The surface this antibody Fv covered was mostly a helix near the C-terminus of its target, together with the loop that follows it. The helix offered several acidic side chains, and the loop a largely nonpolar stretch. The target was UPF0235 protein JT06_07020, from Desulfobulbaceae, possibly just one domain of it.

Target sequence: METGESAMPCLTVQRDGTVGIWVYVQPRASKSGITGIHDGCLKLAITSPPVDNKANRAVAAFLADLFKISQKNIKLSSGDKSRRKLFILAGVTFAELQERIEPIVLRG

Starting Fv: VH: QVQLQQSGAELSKPGASVKMSCKASGYTFTSSIIHWIKQRPGQGLEWIGYIGLGDGFTEYNQNFKDKATLTADKSSSTAYMELSSLTSEDSAVYYCARLAPLSNYWGQGTTLTVSS VL: DIQLTQSPSSLAVSAGDNVTMSCKSSQSLQLGDGVLNLLAWYQQKPGQSPKLLIYWASTRASGVPDRFTGSGSGTDFTLTISRVQVEDLAIYYCHQFLTRKTFGGGTKLEIK

Predicted starting complex, target first:
Amino acid sequence: METGESAMPCLTVQRDGTVGIWVYVQPRASKSGITGIHDGCLKLAITSPPVDNKANRAVAAFLADLFKISQKNIKLSSGDKSRRKLFILAGVTFAELQERIEPIVLRG
Amino acid sequence: QVQLQQSGAELSKPGASVKMSCKASGYTFTSSIIHWIKQRPGQGLEWIGYIGLGDGFTEYNQNFKDKATLTADKSSSTAYMELSSLTSEDSAVYYCARLAPLSNYWGQGTTLTVSS
Amino acid sequence: DIQLTQSPSSLAVSAGDNVTMSCKSSQSLQLGDGVLNLLAWYQQKPGQSPKLLIYWASTRASGVPDRFTGSGSGTDFTLTISRVQVEDLAIYYCHQFLTRKTFGGGTKLEIK
Repeated sequence: METGESAMPCLTVQRDGTVGIWVYVQPRASKSGITGIHDGCLKLAITSPPVDNKANRAVAAFLADLFKISQKNIKLSSGDKSRRKLFILAGVTFAELQERIEPIVLRG
Repeated sequence: QVQLQQSGAELSKPGASVKMSCKASGYTFTSSIIHWIKQRPGQGLEWIGYIGLGDGFTEYNQNFKDKATLTADKSSSTAYMELSSLTSEDSAVYYCARLAPLSNYWGQGTTLTVSS
Repeated sequence: DIQLTQSPSSLAVSAGDNVTMSCKSSQSLQLGDGVLNLLAWYQQKPGQSPKLLIYWASTRASGVPDRFTGSGSGTDFTLTISRVQVEDLAIYYCHQFLTRKTFGGGTKLEIK
């Protein structure tokens, strides 16, 4: 299924059918939340310090709560030491992710 | 300009089924999410479920899981809802809608009357 | 499912009045530990489809006059209409989109 490019650029379908989400991370924020789309990524502020493992775990936890899935179904696939990160989500569909994100994306 | 054009009013008998449509115009819905909402006369709004046009995935309100079936034709940008085993409680206006705040569009509604 | 309770069920006011209506949620509508509340307000005029007025509890949709103000967080939310006009005759619904969309029962506003 090839769907991420036209309606929700941060979402992509992987070759094995799982869904990926590109996230642009802003650590050390005063509060966690989605702040919009940045360069094709879901822009996410997190309160965690910029220590790699803590930031990555905080993003995974936020995504798990947002999409109502277990954190163990979310893995970091790319961008371990980068603010631009790709997370792979198992057990959810593109439509489920899109339906959850569309109402909360900030647009100018 | 985006419009959701719904099919015309339906008059049906108890026990029958009805299928209504929701066609997008002015926009390609290849990855859109289309929600369906019920409103009985003089009553509030009740969410039925949604369908993703990109992958065909559906999610239903528990109360409608055995009542409504959502399908879509991606090539014509049309969503469908079929209601089965009709009763008088199914008499209502049915809306299709995009519910995202920055892409919020409602069809005009399809009135279904179920009469014995 | 998250229940939304609106009050009052109806009210009648004179043009120029300010009105306030309430929406209470059975569960917090905050997304995670952030400030975003996934609550919207819709206006439905007689014979028309619902129209989005407010989203994220307090953000006005495009084209909505500034006399419409949403406020509140967590479980308690308020829609205020200042200087009510005759064209504001409608039923107002709150709507939550945190999980499995639900709508409140509505508040009917009549203008005298």

Every structure and every shift in binding here was computed, and none was checked at the bench. Binder residues are marked HC or LC for heavy or light chain, and unmarked residues are the target's. Numbering is sequential along each chain. Each mutant was built on, and compared with, the best design up to that point, which I call the baseline.

The first mutant paired HC Tyr50→Arg with LC Leu98→Ile, and the predicted verdict was a severely impaired binder. HC Tyr50, in CDR-H2, had rested against Glu99, while LC Leu98, in CDR-L3, only grazed Arg100. Arginine beside a glutamate looks attractive on paper, but the mutant gave no reliable pose. Losing the flat ring may have mattered, though the two edits could not be separated.

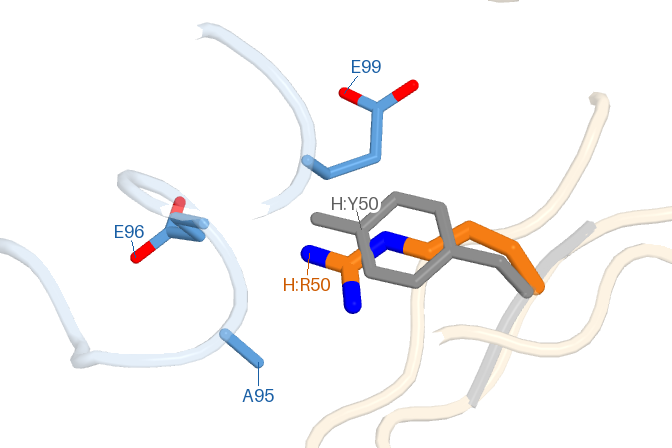
HC Tyr50→Arg overlaid on the earlier pose near Ala95, Glu96 and Glu99, with the old side chain gray, the new one orange and target residues blue. Throughout, dashed lines are the polar contacts of just the one model drawn; the text counts only contacts that most of the models share.

With LC Leu31→Glu and LC Gly32→Arg, both in CDR-L1, predicted binding went down. LC Leu31 had packed against Leu66 and Ile104, and LC Gly32 had brushed Asp65. The new complex was too uncertain to read. A carboxylate is a poor partner for two hydrocarbon side chains, which could explain the drop, but replacing the flexible glycine might also have contributed.

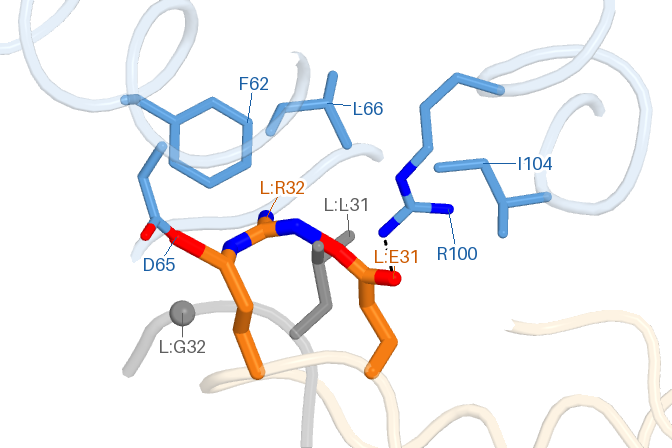
LC Leu31→Glu and LC Gly32→Arg with Asp65, Leu66 and Ile104.

Consider HC Gly52→Arg, LC Gly32→Val and LC Val35→Pro together. Modelled affinity fell far below the baseline. The glycines had made only glancing contact, HC Gly52 with Ala95 and LC Gly32 with Asp65, while LC Val35 had lain against Lys31. No trustworthy pose emerged. Adding bulk at glycines and introducing a proline can each distort a loop, so any of the three could have been responsible.

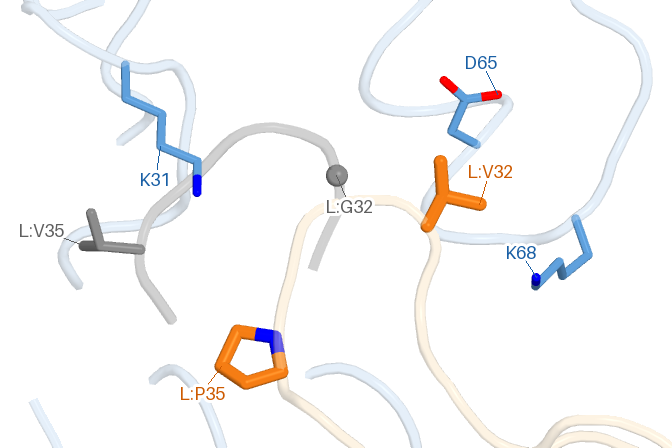
LC Gly32→Val and LC Val35→Pro with Lys31, Asp65 and Lys68.

When HC Leu102→Phe and LC Leu98→Tyr were present, the predicted hold on the target tightened. In CDR-H3, HC Leu102 had touched Arg107, and the larger phenylalanine reached Leu106 as well. LC Tyr98 made a backbone hydrogen bond to Arg100, which the leucine had hardly met, and LC Asp33 picked up a hydrogen bond to the Ser32 backbone. Broader packing and added polar contacts plausibly shared the credit. Both edits entered the baseline.

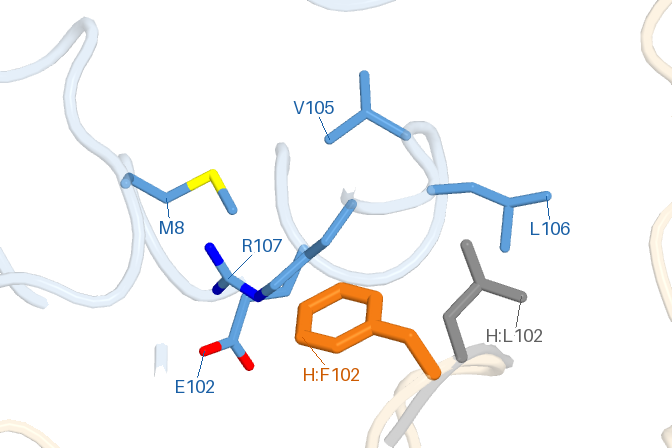
HC Leu102→Phe with Val105, Leu106 and Arg107.

For HC Asp55→Lys, the computed verdict was a much poorer binder. This CDR-H2 aspartate had hydrogen-bonded to the backbone of Ala95, and the lysine mutant could not be placed with confidence. Ala95 lies near the start of the helix, where exposed backbone NH groups welcome a short, negatively charged acceptor. Lysine is long, positive and unable to accept such a bond, which probably explains the loss.

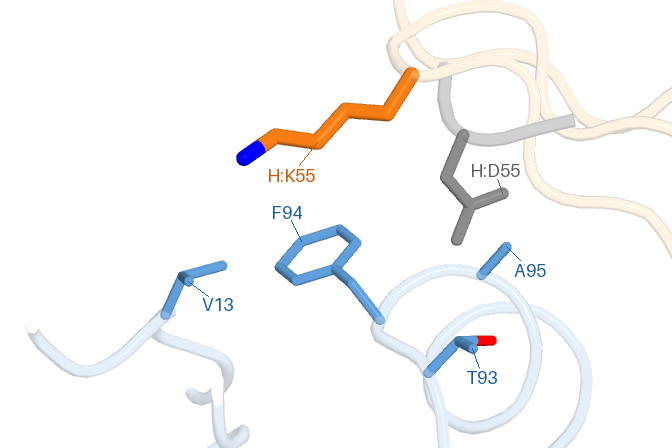
HC Asp55→Lys with Thr93, Phe94 and Ala95.

What happened with HC Ile33→Tyr and LC Phe97→Asn was that predicted binding dropped steeply. HC Ile33, in CDR-H1, had sat against Ala95, Gln98 and Glu99, and LC Phe97, in CDR-L3, against Pro103. The model found no convincing arrangement afterwards. Tyrosine may have crowded the helix, or asparagine may have left the proline without a nonpolar partner.

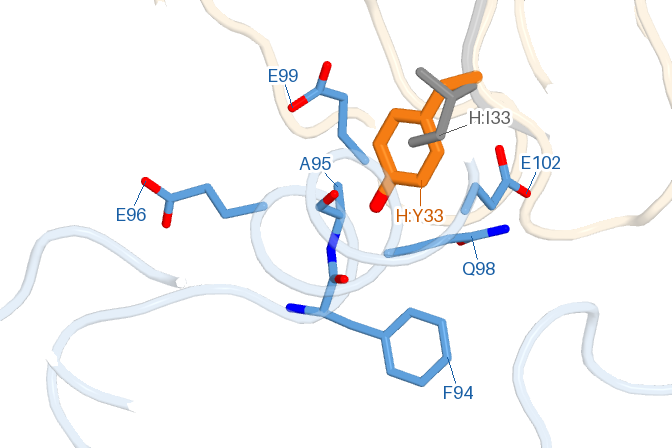
HC Ile33→Tyr overlaid on the earlier pose with Ala95, Gln98 and Glu99.

Take LC Lys101→Arg, in CDR-L3. Relative to the baseline, computed affinity was raised. The salt bridge to Glu99 survived the swap, and HC His35 went from simply touching Glu99 to hydrogen-bonding with it. Arginine's flat guanidinium group can engage both oxygens of a carboxylate, and it may have held the glutamate where the histidine could also reach it. This edit was carried forward.

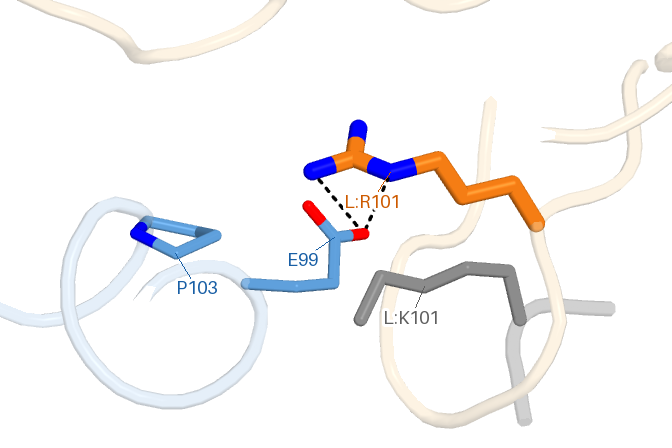
LC Lys101→Arg with Glu99 and Pro103.

Once HC Pro101→Val, LC Leu38→Val and LC Tyr98→Thr were in place, the modelled grip loosened greatly. HC Pro101 had packed against Pro103, LC Leu38 against Ile104, and LC Tyr98 had supplied the backbone hydrogen bond to Arg100. No dependable pose remained. Two side chains shrank and CDR-H3 lost a rigid proline, all facing one short stretch of target, so the fit may have suffered in several places.

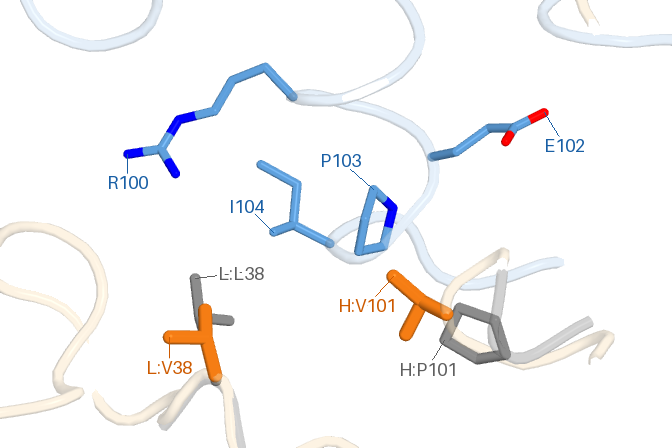
HC Pro101→Val and LC Leu38→Val overlaid on the earlier pose with Glu102, Pro103 and Ile104.

The predicted verdict on HC Phe57→Tyr, in CDR-H2, was an equivalent binder. The ring still covered Thr93, Ala95 and Glu96, and the tyrosine added a hydrogen bond to Glu96. Elsewhere, HC Tyr27 touched Glu5 and HC Arg98 formed a salt bridge with it. Exposed polar contacts often do little more than replace bonds to water, which may be why these brought no clear gain. The baseline kept phenylalanine.

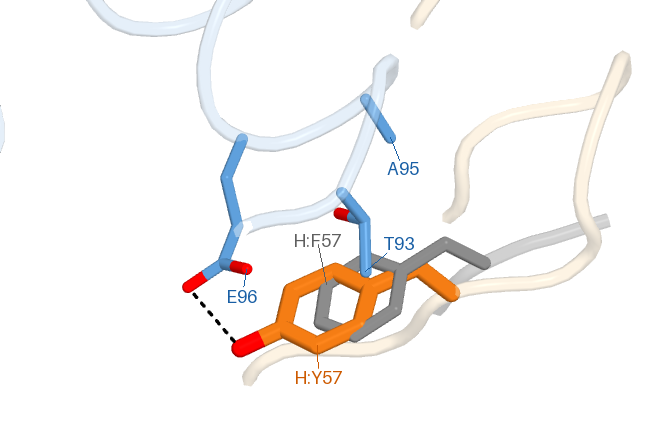
HC Phe57→Tyr with Thr93, Ala95 and Glu96.

With HC Phe29→Ser, LC Gly34→His and LC Val35→Leu, predicted binding went up. None of these positions had a persistent target contact in the baseline, as LC Val35 no longer held steadily to Lys31. Now LC His34 lay against Lys31 and LC Leu35 against Gly33, while HC Ser29 still made no lasting contact. The larger CDR-L1 side chains seemed to extend the interface, although no edit was tested alone. All three joined the baseline.

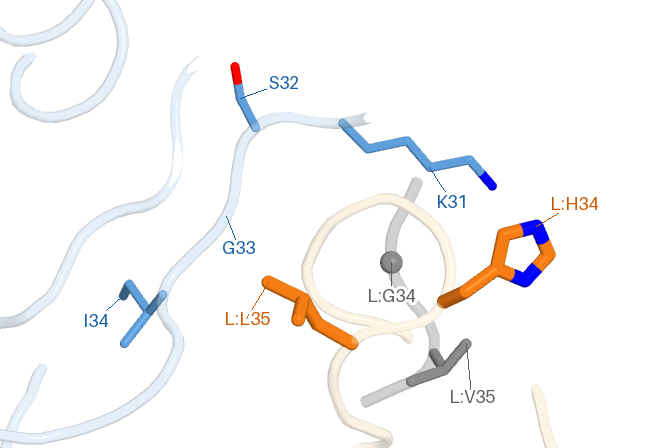
LC Gly34→His and LC Val35→Leu with Lys31, Ser32, Gly33 and Ile34.

Consider HC Ser31→Leu, in CDR-H1. Modelled affinity was neither raised nor lowered to any clear degree. The backbone hydrogen bond to Gln98 persisted, as suits a contact that needs no particular side chain. HC Tyr27 also gained a main-chain hydrogen bond with Glu5, without evident benefit. Serine stayed in the baseline.

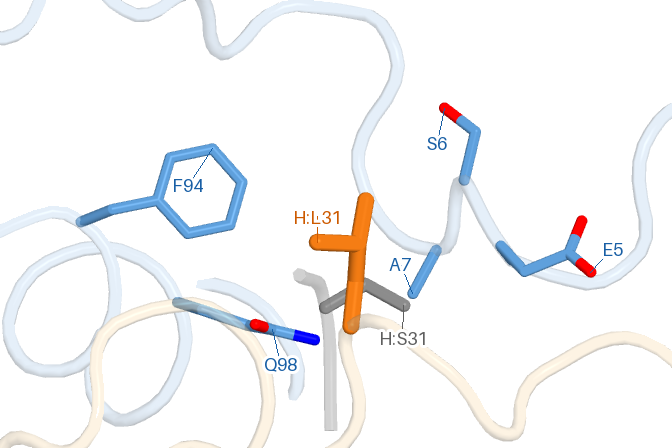
HC Ser31→Leu with Glu5, Ser6 and Gln98.

When HC Phe57→Arg was present, the expected hold weakened sharply. Phenylalanine had spanned Thr93, Ala95 and Glu96, whereas arginine kept only Thr93 and formed no salt bridge with Glu96. Since tyrosine had been tolerated, this position appeared to need a broad aromatic face on the start of the helix, and a flexible cation could not provide one.

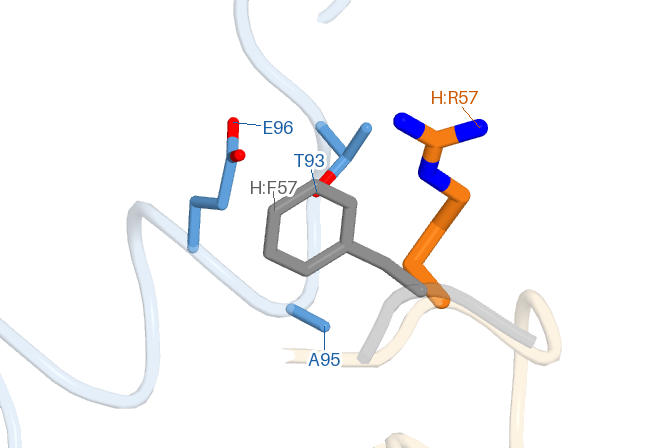
HC Phe57→Arg with Thr93, Ala95 and Glu96.

For HC Tyr27→Ile, the computed verdict was much the same binder. The tyrosine, in CDR-H1, had no stable contact with the target, and isoleucine merely skimmed Glu2. With so little interaction on either side of the swap, there was probably little to gain or lose. The edit was not kept.

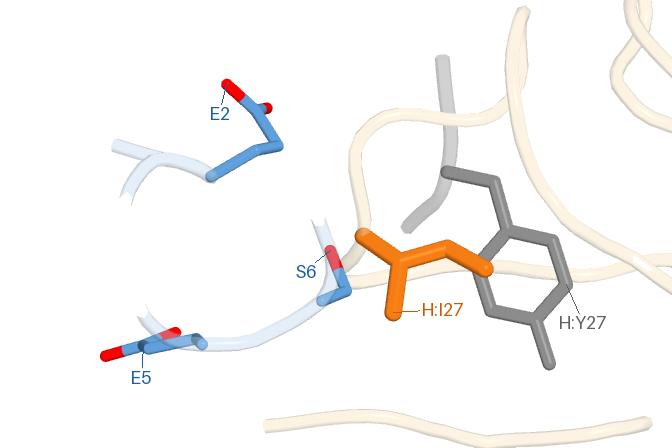
HC Tyr27→Ile with Glu2, Glu5 and Ser6.

What LC Leu38→Ser did to predicted binding was to lower it drastically. This CDR-L1 leucine had packed against Ile104, and the mutant had no credible pose. Serine is too small and polar to replace that hydrocarbon surface. As a single edit, it suggested that the leucine's bulk mattered, and that valine here could have contributed to the earlier triple mutant's decline.

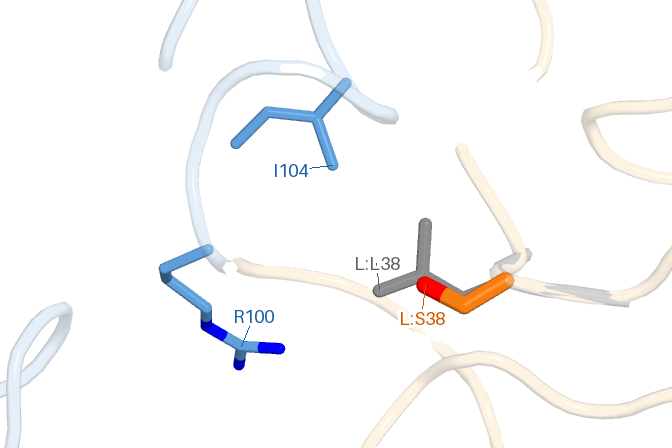
LC Leu38→Ser overlaid on the earlier pose with Arg100 and Ile104.

Take LC Leu36→Asp, also in CDR-L1. Computed affinity was lowered relative to the baseline. The leucine had been another partner of Ile104, and aspartate gave up that packing for a salt bridge with Arg107. The new ion pair apparently did not repay the lost nonpolar contact, so the leucine stayed.

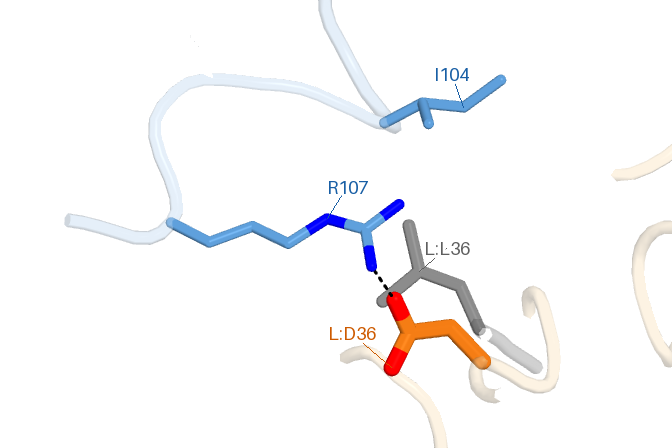
LC Leu36→Asp with Ile104 and Arg107.

With HC Tyr27→Arg, HC Asp55→Asn and LC Arg101→Leu in place, the predicted grip slackened a great deal. HC Tyr27 had been largely out of contact, but HC Asp55 had hydrogen-bonded to the backbone of Phe94 and Ala95, and LC Arg101 had paired with Glu99. The resulting pose was unreliable. Asparagine is a weaker acceptor than aspartate and leucine cannot form a salt bridge, making those two the likelier causes, though neither was isolated.

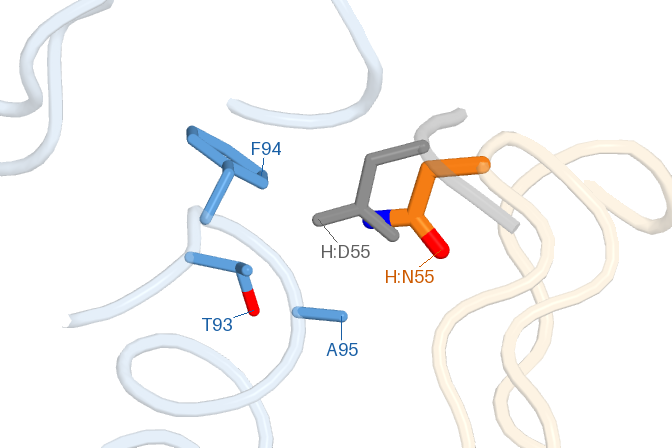
HC Asp55→Asn with Thr93, Phe94 and Ala95.

For HC Tyr27→Gln with HC Thr30→Tyr, the modelled verdict was a comparable binder. Neither CDR-H1 position had held a steady contact before, and HC Gln27 still did not. HC Tyr30 settled against Glu5, and HC Ser31 against Ser6. The target's N-terminal stretch may have been too mobile to reward extra contact, and the baseline was unchanged.

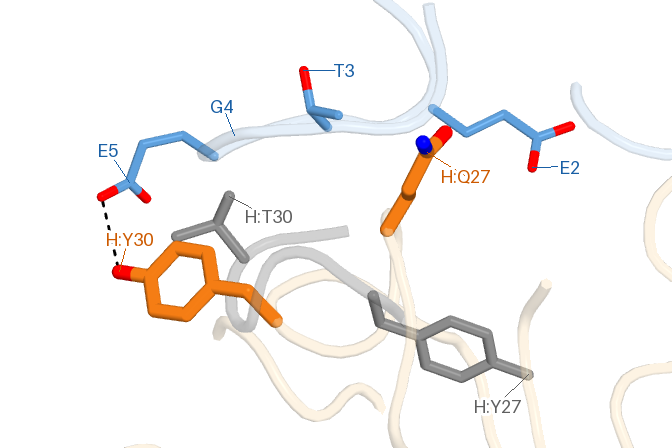
HC Tyr27→Gln and HC Thr30→Tyr with Glu2, Thr3, Gly4 and Glu5, the old binder overlaid on the new pose.

The best design overall therefore carried HC Phe29→Ser, HC Leu102→Phe, LC Gly34→His, LC Val35→Leu, LC Leu98→Tyr and LC Lys101→Arg. It was predicted to bind far better than the starting Fv, although confidence in its modelled interface was only moderate.

Final Fv: VH: QVQLQQSGAELSKPGASVKMSCKASGYTSTSSIIHWIKQRPGQGLEWIGYIGLGDGFTEYNQNFKDKATLTADKSSSTAYMELSSLTSEDSAVYYCARLAPFSNYWGQGTTLTVSS VL: DIQLTQSPSSLAVSAGDNVTMSCKSSQSLQLGDHLLNLLAWYQQKPGQSPKLLIYWASTRASGVPDRFTGSGSGTDFTLTISRVQVEDLAIYYCHQFYTRRTFGGGTKLEIK

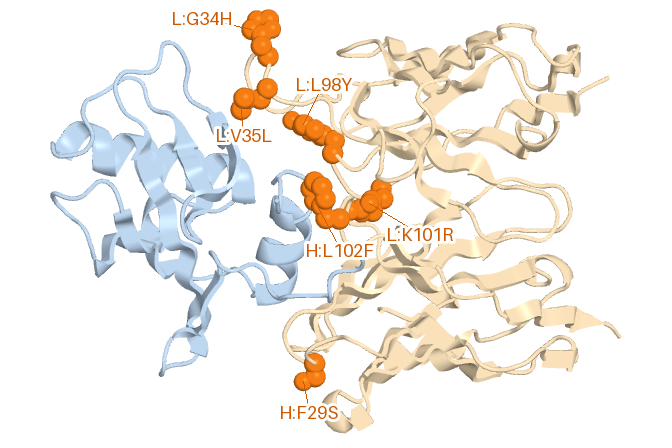
The whole final complex, with the target pale blue, the binder pale orange and side chains that differ from the start as orange spheres.

Along the helix, the predictions favored a short acidic side chain, HC Asp55, at the backbone of Phe94 and Ala95, and an aromatic ring at HC position 57 over Thr93, Ala95 and Glu96. Glu99 was best served by LC Arg101, with HC His35 as a hydrogen-bonding partner. HC Ile33 and HC Tyr50 packed on the helix but were only changed alongside other residues, and HC Arg98, paired with Glu102, was never varied.

In the following loop, they favored sizeable nonpolar side chains. Ile104 was met by LC Leu31, LC Leu36, LC Leu38 and the untested LC Trp56, and Pro103 by HC Pro101 and LC Phe97. HC Phe102 on Leu106 and Arg107, LC Tyr98 at Arg100, and LC His34 and LC Leu35 at Lys31 and Gly33 belonged to favorable combinations, with their individual shares unknown.

Extra contacts with the target's N-terminus brought no clear predicted gain. The things to avoid, by these models, were small or charged replacements for the leucines around Ile104, and trading the aspartate or the aromatic ring at the start of the helix for a positive side chain, however inviting the nearby glutamates looked.